Designing a nanobody against an Ig-like domain from Otophysi

The chemical problem at this site is to cover a patch of aromatic and aliphatic side chains while accommodating the charged and polar groups around it. The target is an Ig-like domain-containing protein from Otophysi, and the binder is a nanobody (VHH) of 121 residues. All the structures and effects described here come from computation, not measurement.

Target sequence: MKHLLRNLLSFTAVIICSGEESVEQPVRDVTRSEGTSVTLECTYETSSTQPNLFWYIQRSHDFPKYILRRNKYSAGDNGTEFHERMSSAVQSTSVPLSIQKLSVRDSAVYYCALSS

Starting binder: QVQLVESGGGLVQAGGSLRLSCAASGYTGNIDVIGWFRQAPGKEREGVAAMLLQVGRLLYADSVKGRFTISRDKGKNTVYLQMDSLKPEDTATYYCAAIERTRSGGQEEHWGQGTQVTVSS

In silico complex, binder last:
Amino acid sequence: MKHLLRNLLSFTAVIICSGEESVEQPVRDVTRSEGTSVTLECTYETSSTQPNLFWYIQRSHDFPKYILRRNKYSAGDNGTEFHERMSSAVQSTSVPLSIQKLSVRDSAVYYCALSS
Amino acid sequence: QVQLVESGGGLVQAGGSLRLSCAASGYTGNIDVIGWFRQAPGKEREGVAAMLLQVGRLLYADSVKGRFTISRDKGKNTVYLQMDSLKPEDTATYYCAAIERTRSGGQEEHWGQGTQVTVSS
């Protein structure tokens, strides 16, 4: 059903918390047309001076796979699921993930996570 | 070369419990994700539970939430799947699988040979 998927992309988020730290990523089914863009939101709280923020993608019937890691003081790194149409940077309380030129392969569950 | 060896499968009555183990060895980089998949005859393989090791997060399929628990032994490269309140529909071959993040930054998938779990009613 490629025709149906061209007009509907779904994104789901999961809240990940640790003791004095939290990450909040609202659970939303986000629908976008192919070729458009999306920004997935993730907010966080931490007492760490050097937090690492992670994004993972999990496609149907697959492992969660690594997209990227970002922090405030370096470029971070990129996993094999990262592509040039993606961008993310750590802000004061958030680490949004932007994806340009959406394709059906971008339809997946996305996880935001925090590690100190 | 990474080796994943599952154990703990078997025959159990509905409502019973089993604990699967997965021993990992031979990796040169860091294991980024480790977890369990299952496949019943004539069905697609599906994810059951996973651990995101860099952040300590546990993920579960909706069908097993509240019944299955993934854990690891900090002193060993062993991951467990505790399966409680088993149902006949949990009957499948269970595979341990991992994603290794190599020193070059690549990701490699590794799979065990599987262990059979059969839940009789």

Numbering runs sequentially along each chain, not by an antibody scheme. Every edit is to the binder, and each step is compared with the current lead, initially the starting design.

Step 1. With p.Leu52Pro, the binder is expected to bind far less tightly. Leu52, in CDR2, rests against target Tyr56 and Pro64, whereas the proline variant has no reliable pose. Proline shortens the side chain and restricts the backbone, and either could upset that fit.

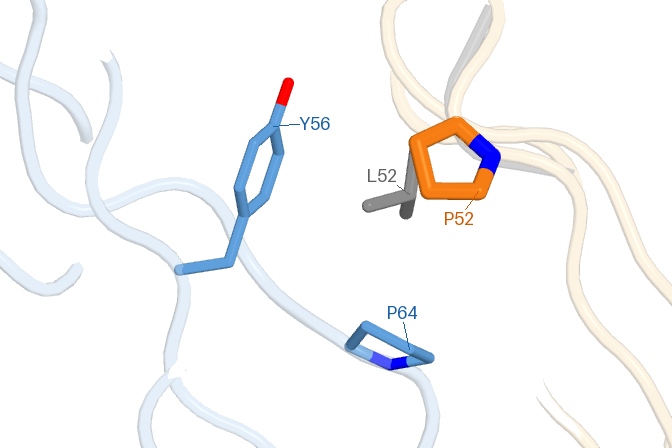
The p.Leu52Pro edit beside target Tyr56 and Pro64, with the old side chain gray, the new one orange and target residues blue. Here and below, any dashes link polar atoms that lie close in one sampled model; a bond that most other predictions lack is treated as absent in the text.

Step 2. On a quick look at the prediction, p.Val33Ile in CDR1 seems binding-neutral. Valine touches target Phe63 and Pro64, and isoleucine also reaches Tyr56 and Lys65. Binder Gln54 gains a hydrogen bond to target Tyr56, while binder Arg101 loses its salt bridge to target Asp77. The extra methyl apparently fits without net benefit, so valine stays.

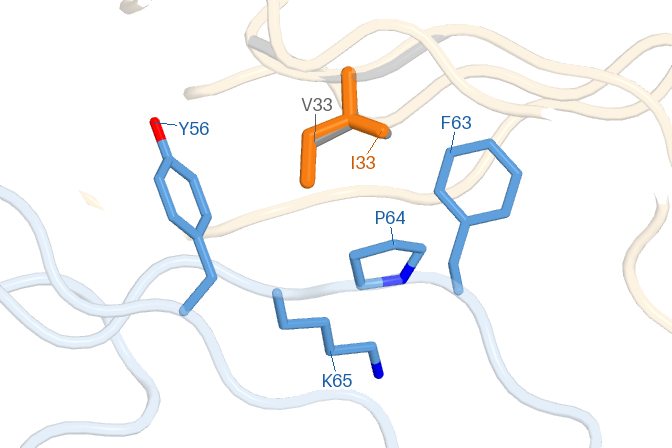
The p.Val33Ile edit with target Tyr56, Phe63, Pro64 and Lys65.

Step 3. Given p.Arg57Trp in CDR2, the binder is predicted to bind about as readily as before. Both side chains lie against target Ile16. Trading a positive charge for a large ring finds no new partner, and the edit is not kept.

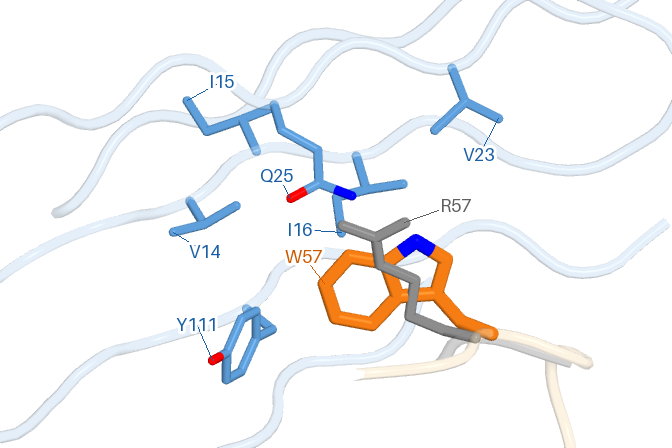
The p.Arg57Trp edit with target Val14, Ile15, Ile16, Val23, Gln25 and Tyr111.

Step 4. Next to the current lead, the p.Arg101Gln variant is modelled to bind about equally well. Arg101, in CDR3, lies against target Tyr66, hydrogen-bonds to it and pairs with Asp77. Glutamine only grazes Tyr66, and binder Gln107 loses its hydrogen bond to that residue's backbone. Arginine stays, though its polar contacts seem to be worth little overall.

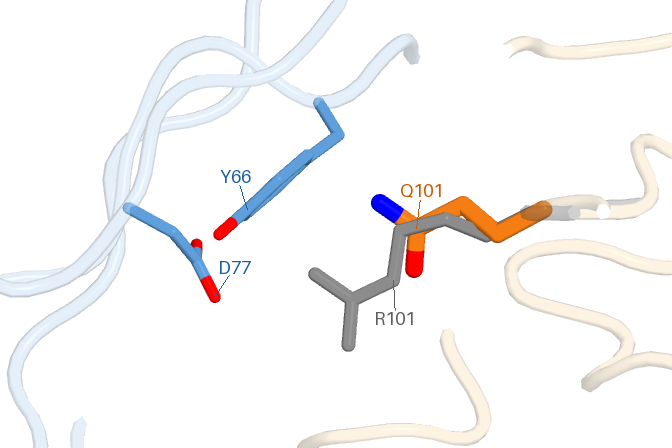
The p.Arg101Gln edit with target Tyr66 and Asp77.

Step 5. The binder bearing p.Leu52Glu is predicted to stick far worse than the current lead. Leucine's contacts with target Tyr56 and Pro64 give way to an uncertain pose. Burying a carboxylate against those rings would probably cost hydration with little in return.

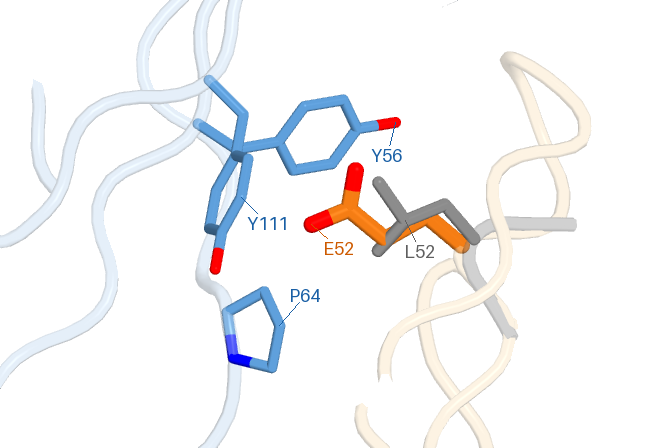
The p.Leu52Glu variant laid onto the earlier design's pose, with target Tyr56, Pro64 and Tyr111.

Step 6. For the variant combining p.Gln54Arg in CDR2 and p.Glu109Arg in CDR3, predicted affinity stays about level. Arg54 keeps glutamine's contact with target Phe54 and the backbone hydrogen bond to Ser115. It adds Tyr66 and a salt bridge to Asp77, but sits near the positive Arg69. Glu109 pairs with target Lys65 and lies near the like-charged Asp62; Arg109 reverses that arrangement.

Elsewhere, binder Glu46 and Gly47 pick up target His61, and binder Ala50 shifts from target Pro64 to Phe63. Binder Val33 loses target Pro64, and binder Arg101 loses target Asp77. Gains and losses may cancel, and neither edit is kept.

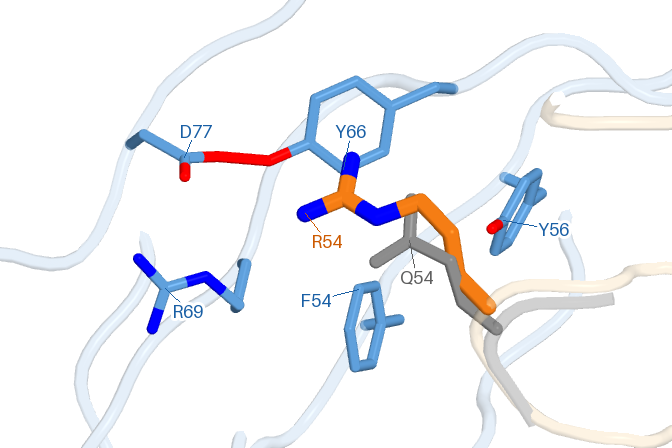
The p.Gln54Arg edit with target Phe54, Tyr56, Tyr66, Arg69 and Asp77.

Step 7. With p.Leu59Ser in CDR2, the binder is expected to bind less tightly. Leucine covers target Pro64 and Tyr111, while serine instead hydrogen-bonds to Gln58. Binder Val55 also loses target Ser115. New contacts form with target His61 and Val14, but they and the hydrogen bond apparently cannot replace the lost nonpolar packing.

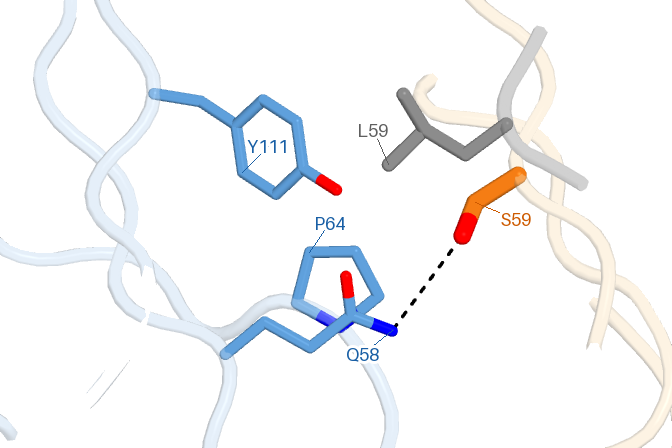
The p.Leu59Ser edit with target Gln58, Pro64 and Tyr111.

Step 8. At a glance, p.Arg101Lys seems neutral for predicted binding. Lysine still leans on target Tyr66 but gives up the hydrogen bond to it and the salt bridge to Asp77. Those bonds again look dispensable, and the current lead is unchanged.

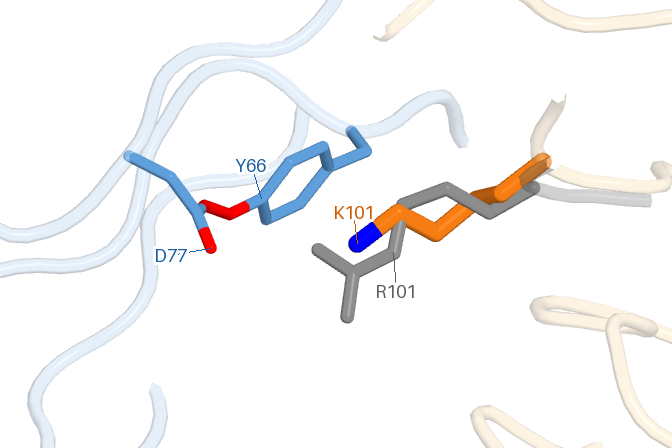
The p.Arg101Lys edit with target Tyr66 and Asp77.

Step 9. Carrying p.Leu52Ala, the binder is predicted to bind far less readily, and its placement becomes uncertain. A lone methyl probably cannot fill the space that leucine occupies against target Tyr56 and Pro64, so being nonpolar is not enough.

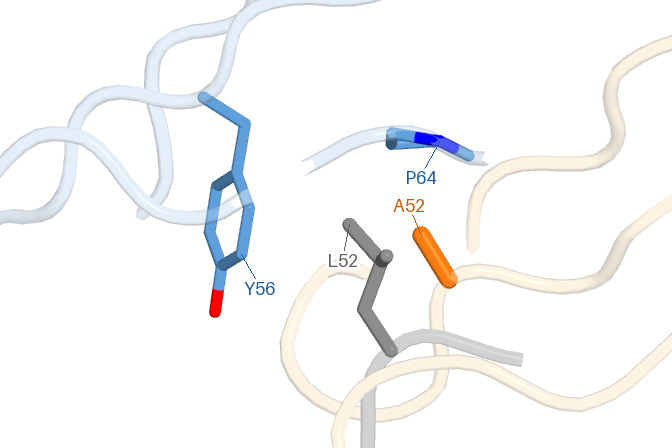
The p.Leu52Ala edit with target Tyr56 and Pro64.

Step 10. Next to the current lead, the p.Leu52Phe variant is modelled to bind worse. The drop is plain, though smaller than with alanine, and no dependable pose emerges. Phenylalanine supplies nonpolar bulk, but its flat ring may fit target Tyr56 and Pro64 less well than leucine does.

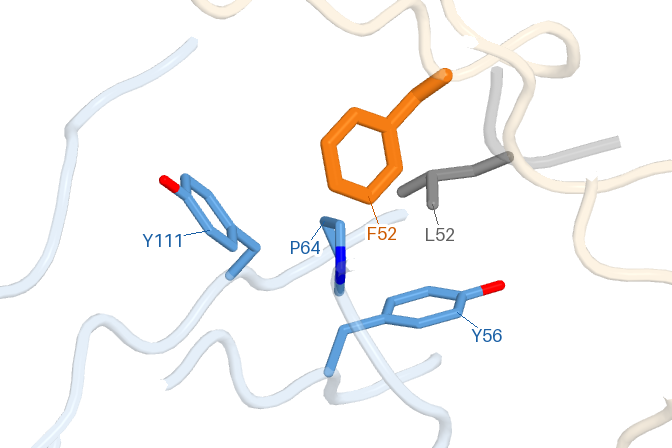
The p.Leu52Phe edit with target Tyr56, Pro64 and Tyr111.

Step 11. The binder bearing p.Leu52Val is expected to stick far worse than the current lead. There is no trustworthy pose to inspect, but valine is one carbon smaller than leucine and may fall short of target Tyr56 and Pro64.

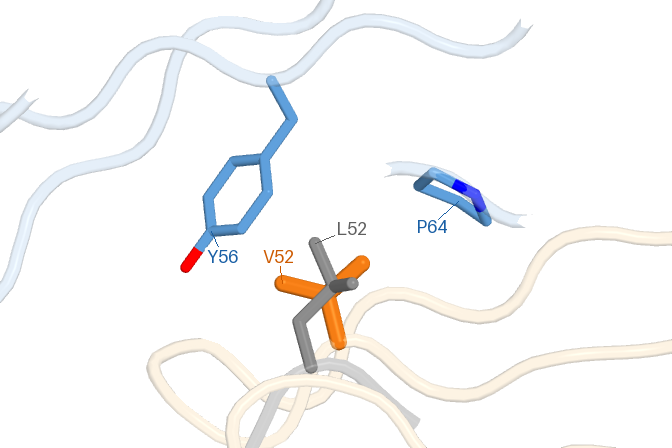
The p.Leu52Val edit with target Tyr56 and Pro64.

Step 12. For the variant with p.Asp32Arg in CDR1 and p.Leu52Ile, predicted affinity falls sharply. In the current lead, Asp32 hydrogen-bonds to target Tyr56, and Leu52 lies against Tyr56 and Pro64. The variant cannot be placed with confidence. Both edits alter partners of the same tyrosine, and this step cannot apportion the loss between them.

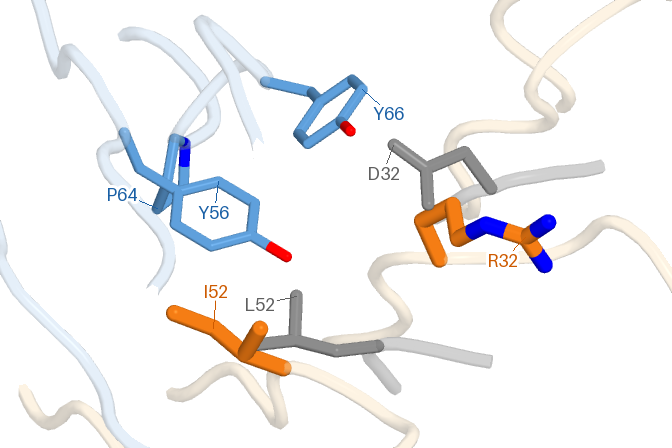
The p.Leu52Ile and p.Asp32Arg edits with target Tyr56, Pro64 and Tyr66.

Step 13. With p.Arg57Met, the binder is expected to bind more tightly. Arginine touches target Ile16, whereas methionine settles against Val14 and Tyr111. The gain comes even though binder Arg101 loses its salt bridge to target Asp77 and binder Gln107 its hydrogen bond to target Thr80. Since tryptophan brings no benefit, this patch seems to favor a side chain that is flexible as well as nonpolar. This variant becomes the current lead.

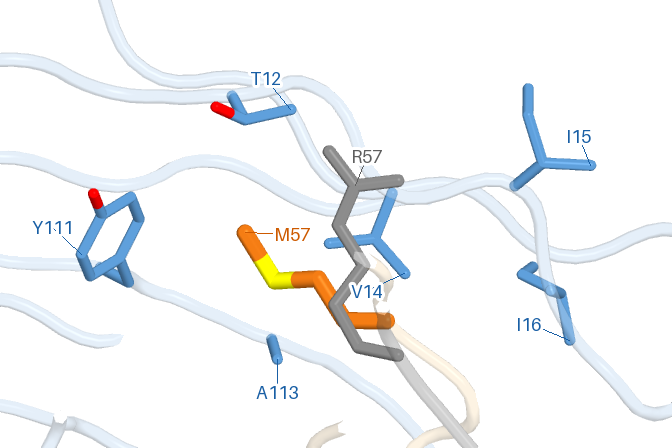
The p.Arg57Met edit with target Thr12, Val14, Ile15, Ile16, Tyr111 and Ala113.

Step 14. On a quick reading of the prediction, p.Leu52His seems to hurt binding badly. No convincing pose replaces leucine's fit against target Tyr56 and Pro64. Imidazole is both flat and polar, which probably suits this spot poorly.

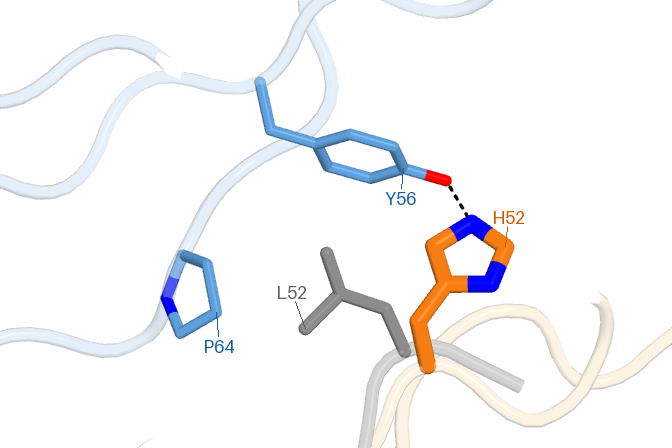
The p.Leu52His edit with target Tyr56 and Pro64.

Step 15. Given p.Ala97Trp and p.Gln107Ile, both in CDR3, the binder is predicted to bind far less readily. Ala97 touches target Phe63, while Gln107 lies against target Tyr66 and hydrogen-bonds to its backbone. The variant's pose is unresolved. Tryptophan may crowd the phenylalanine, and isoleucine has no side-chain group for hydrogen bonding, but neither effect is isolated.

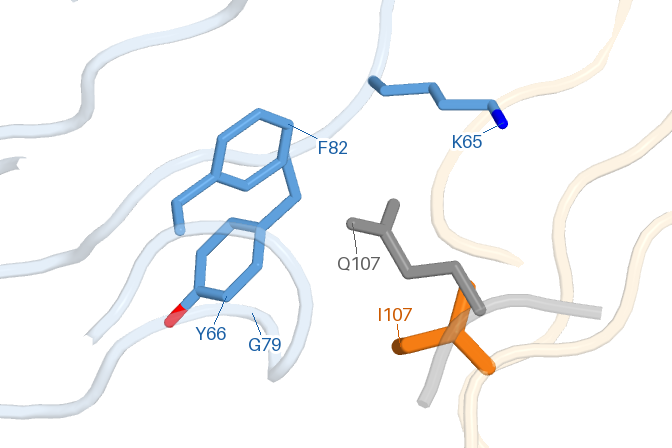
The p.Gln107Ile edit, with the variant laid onto the earlier design's pose, near target Lys65, Tyr66, Gly79 and Phe82.

Step 16. Next to the current lead, the p.Arg101Leu variant is modelled to bind better. In this background arginine has no consistent partner, while leucine rests on target Tyr66. Binder Asp32 and Gln54 also gain hydrogen bonds to target Tyr56, and Asp32 packs against it. Glutamine and lysine, tried in the starting design, bring no gain, which suggests that the tyrosine ring prefers a compact nonpolar neighbor. Leu101 joins Met57 in the current lead.

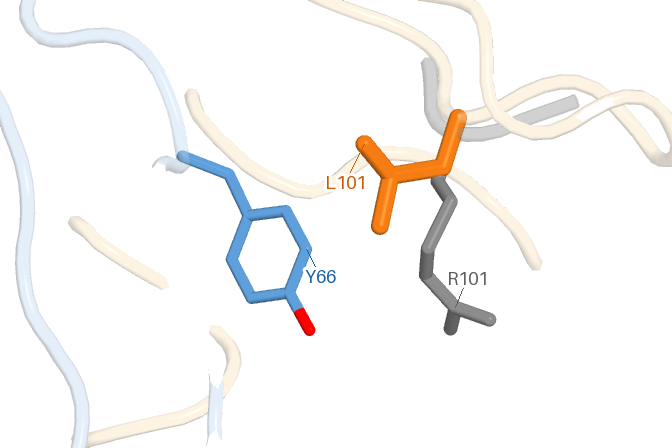
The p.Arg101Leu edit with target Tyr66.

Step 17. The binder bearing p.Leu52Ile and p.Glu109Arg is predicted to stick better than the current lead. Isoleucine keeps leucine's contacts with target Tyr56 and Pro64. Arg109 turns a like-charge encounter with target Asp62 into a salt bridge. Binder Glu46 meets target His61, binder Gly47 forms a backbone-to-backbone hydrogen bond with it, and binder Ala50 reaches target Phe63, while binder Glu44 loses its hydrogen bond to His61.

Both edits are kept. The charge reversal is a plausible contributor, but neither edit is tested alone. Isoleucine is evidently tolerated here, which casts suspicion on p.Asp32Arg in step 12, although the backgrounds differ.

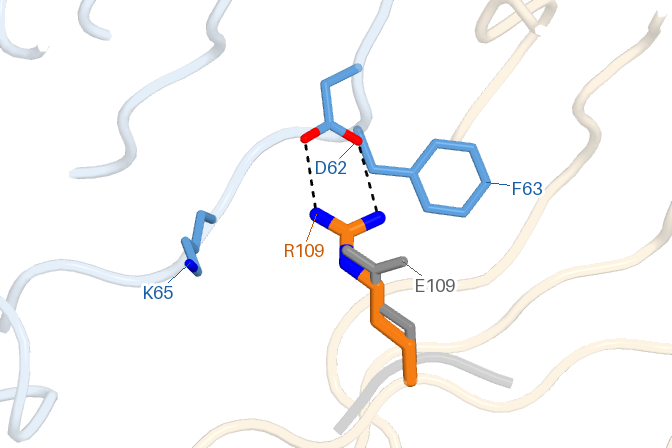
The p.Glu109Arg edit with target Asp62, Phe63 and Lys65.

The best design overall carries p.Leu52Ile, p.Arg57Met, p.Arg101Leu and p.Glu109Arg. It is predicted to bind far better than the starting design, with a confidently modelled interface.

Final binder: QVQLVESGGGLVQAGGSLRLSCAASGYTGNIDVIGWFRQAPGKEREGVAAMILQVGMLLYADSVKGRFTISRDKGKNTVYLQMDSLKPEDTATYYCAAIELTRSGGQERHWGQGTQVTVSS

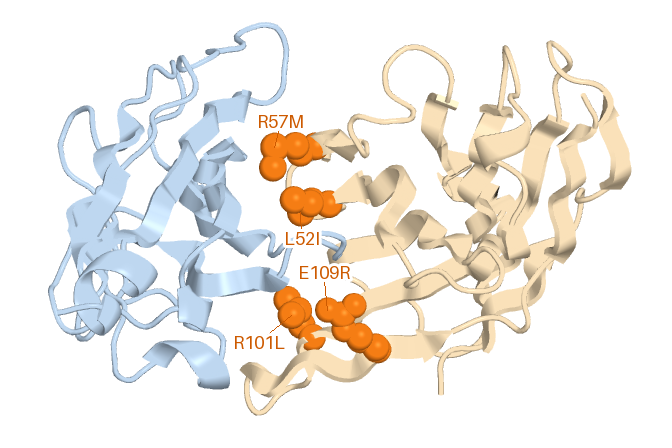
The whole final complex, with the target pale blue, the binder pale orange and side chains that differ from the start as orange spheres.

So what does this target want? The predictions favor closely fitted nonpolar packing. Binder position 52 is the most demanding of those explored, calling for leucine or, in the final combination, isoleucine against target Tyr56 and Pro64. Leu59 covers target Pro64 and Tyr111, flexible Met57 lies on Ile16 and Tyr111 in the final model, and Leu101 covers Tyr66. Binder Val33, Phe37, Ala50, Ala97 and Ile99 surround target Phe63, while binder Val55 meets target Phe54 and Ala113.

Around that core, the favored design has binder Asp32 and Gln54 hydrogen-bonding to target Tyr56, binder Gln107 bonding to the backbone of target Tyr66, and binder Arg109 pairing with target Asp62. The predictions argue against smaller, polar or ring-shaped residues at 52, serine at 59, and the combinations of Arg32 with Ile52 and Trp97 with Ile107. Extra bulk at 33 or 57 brings no predicted gain, and a salt bridge to target Asp77 appears optional.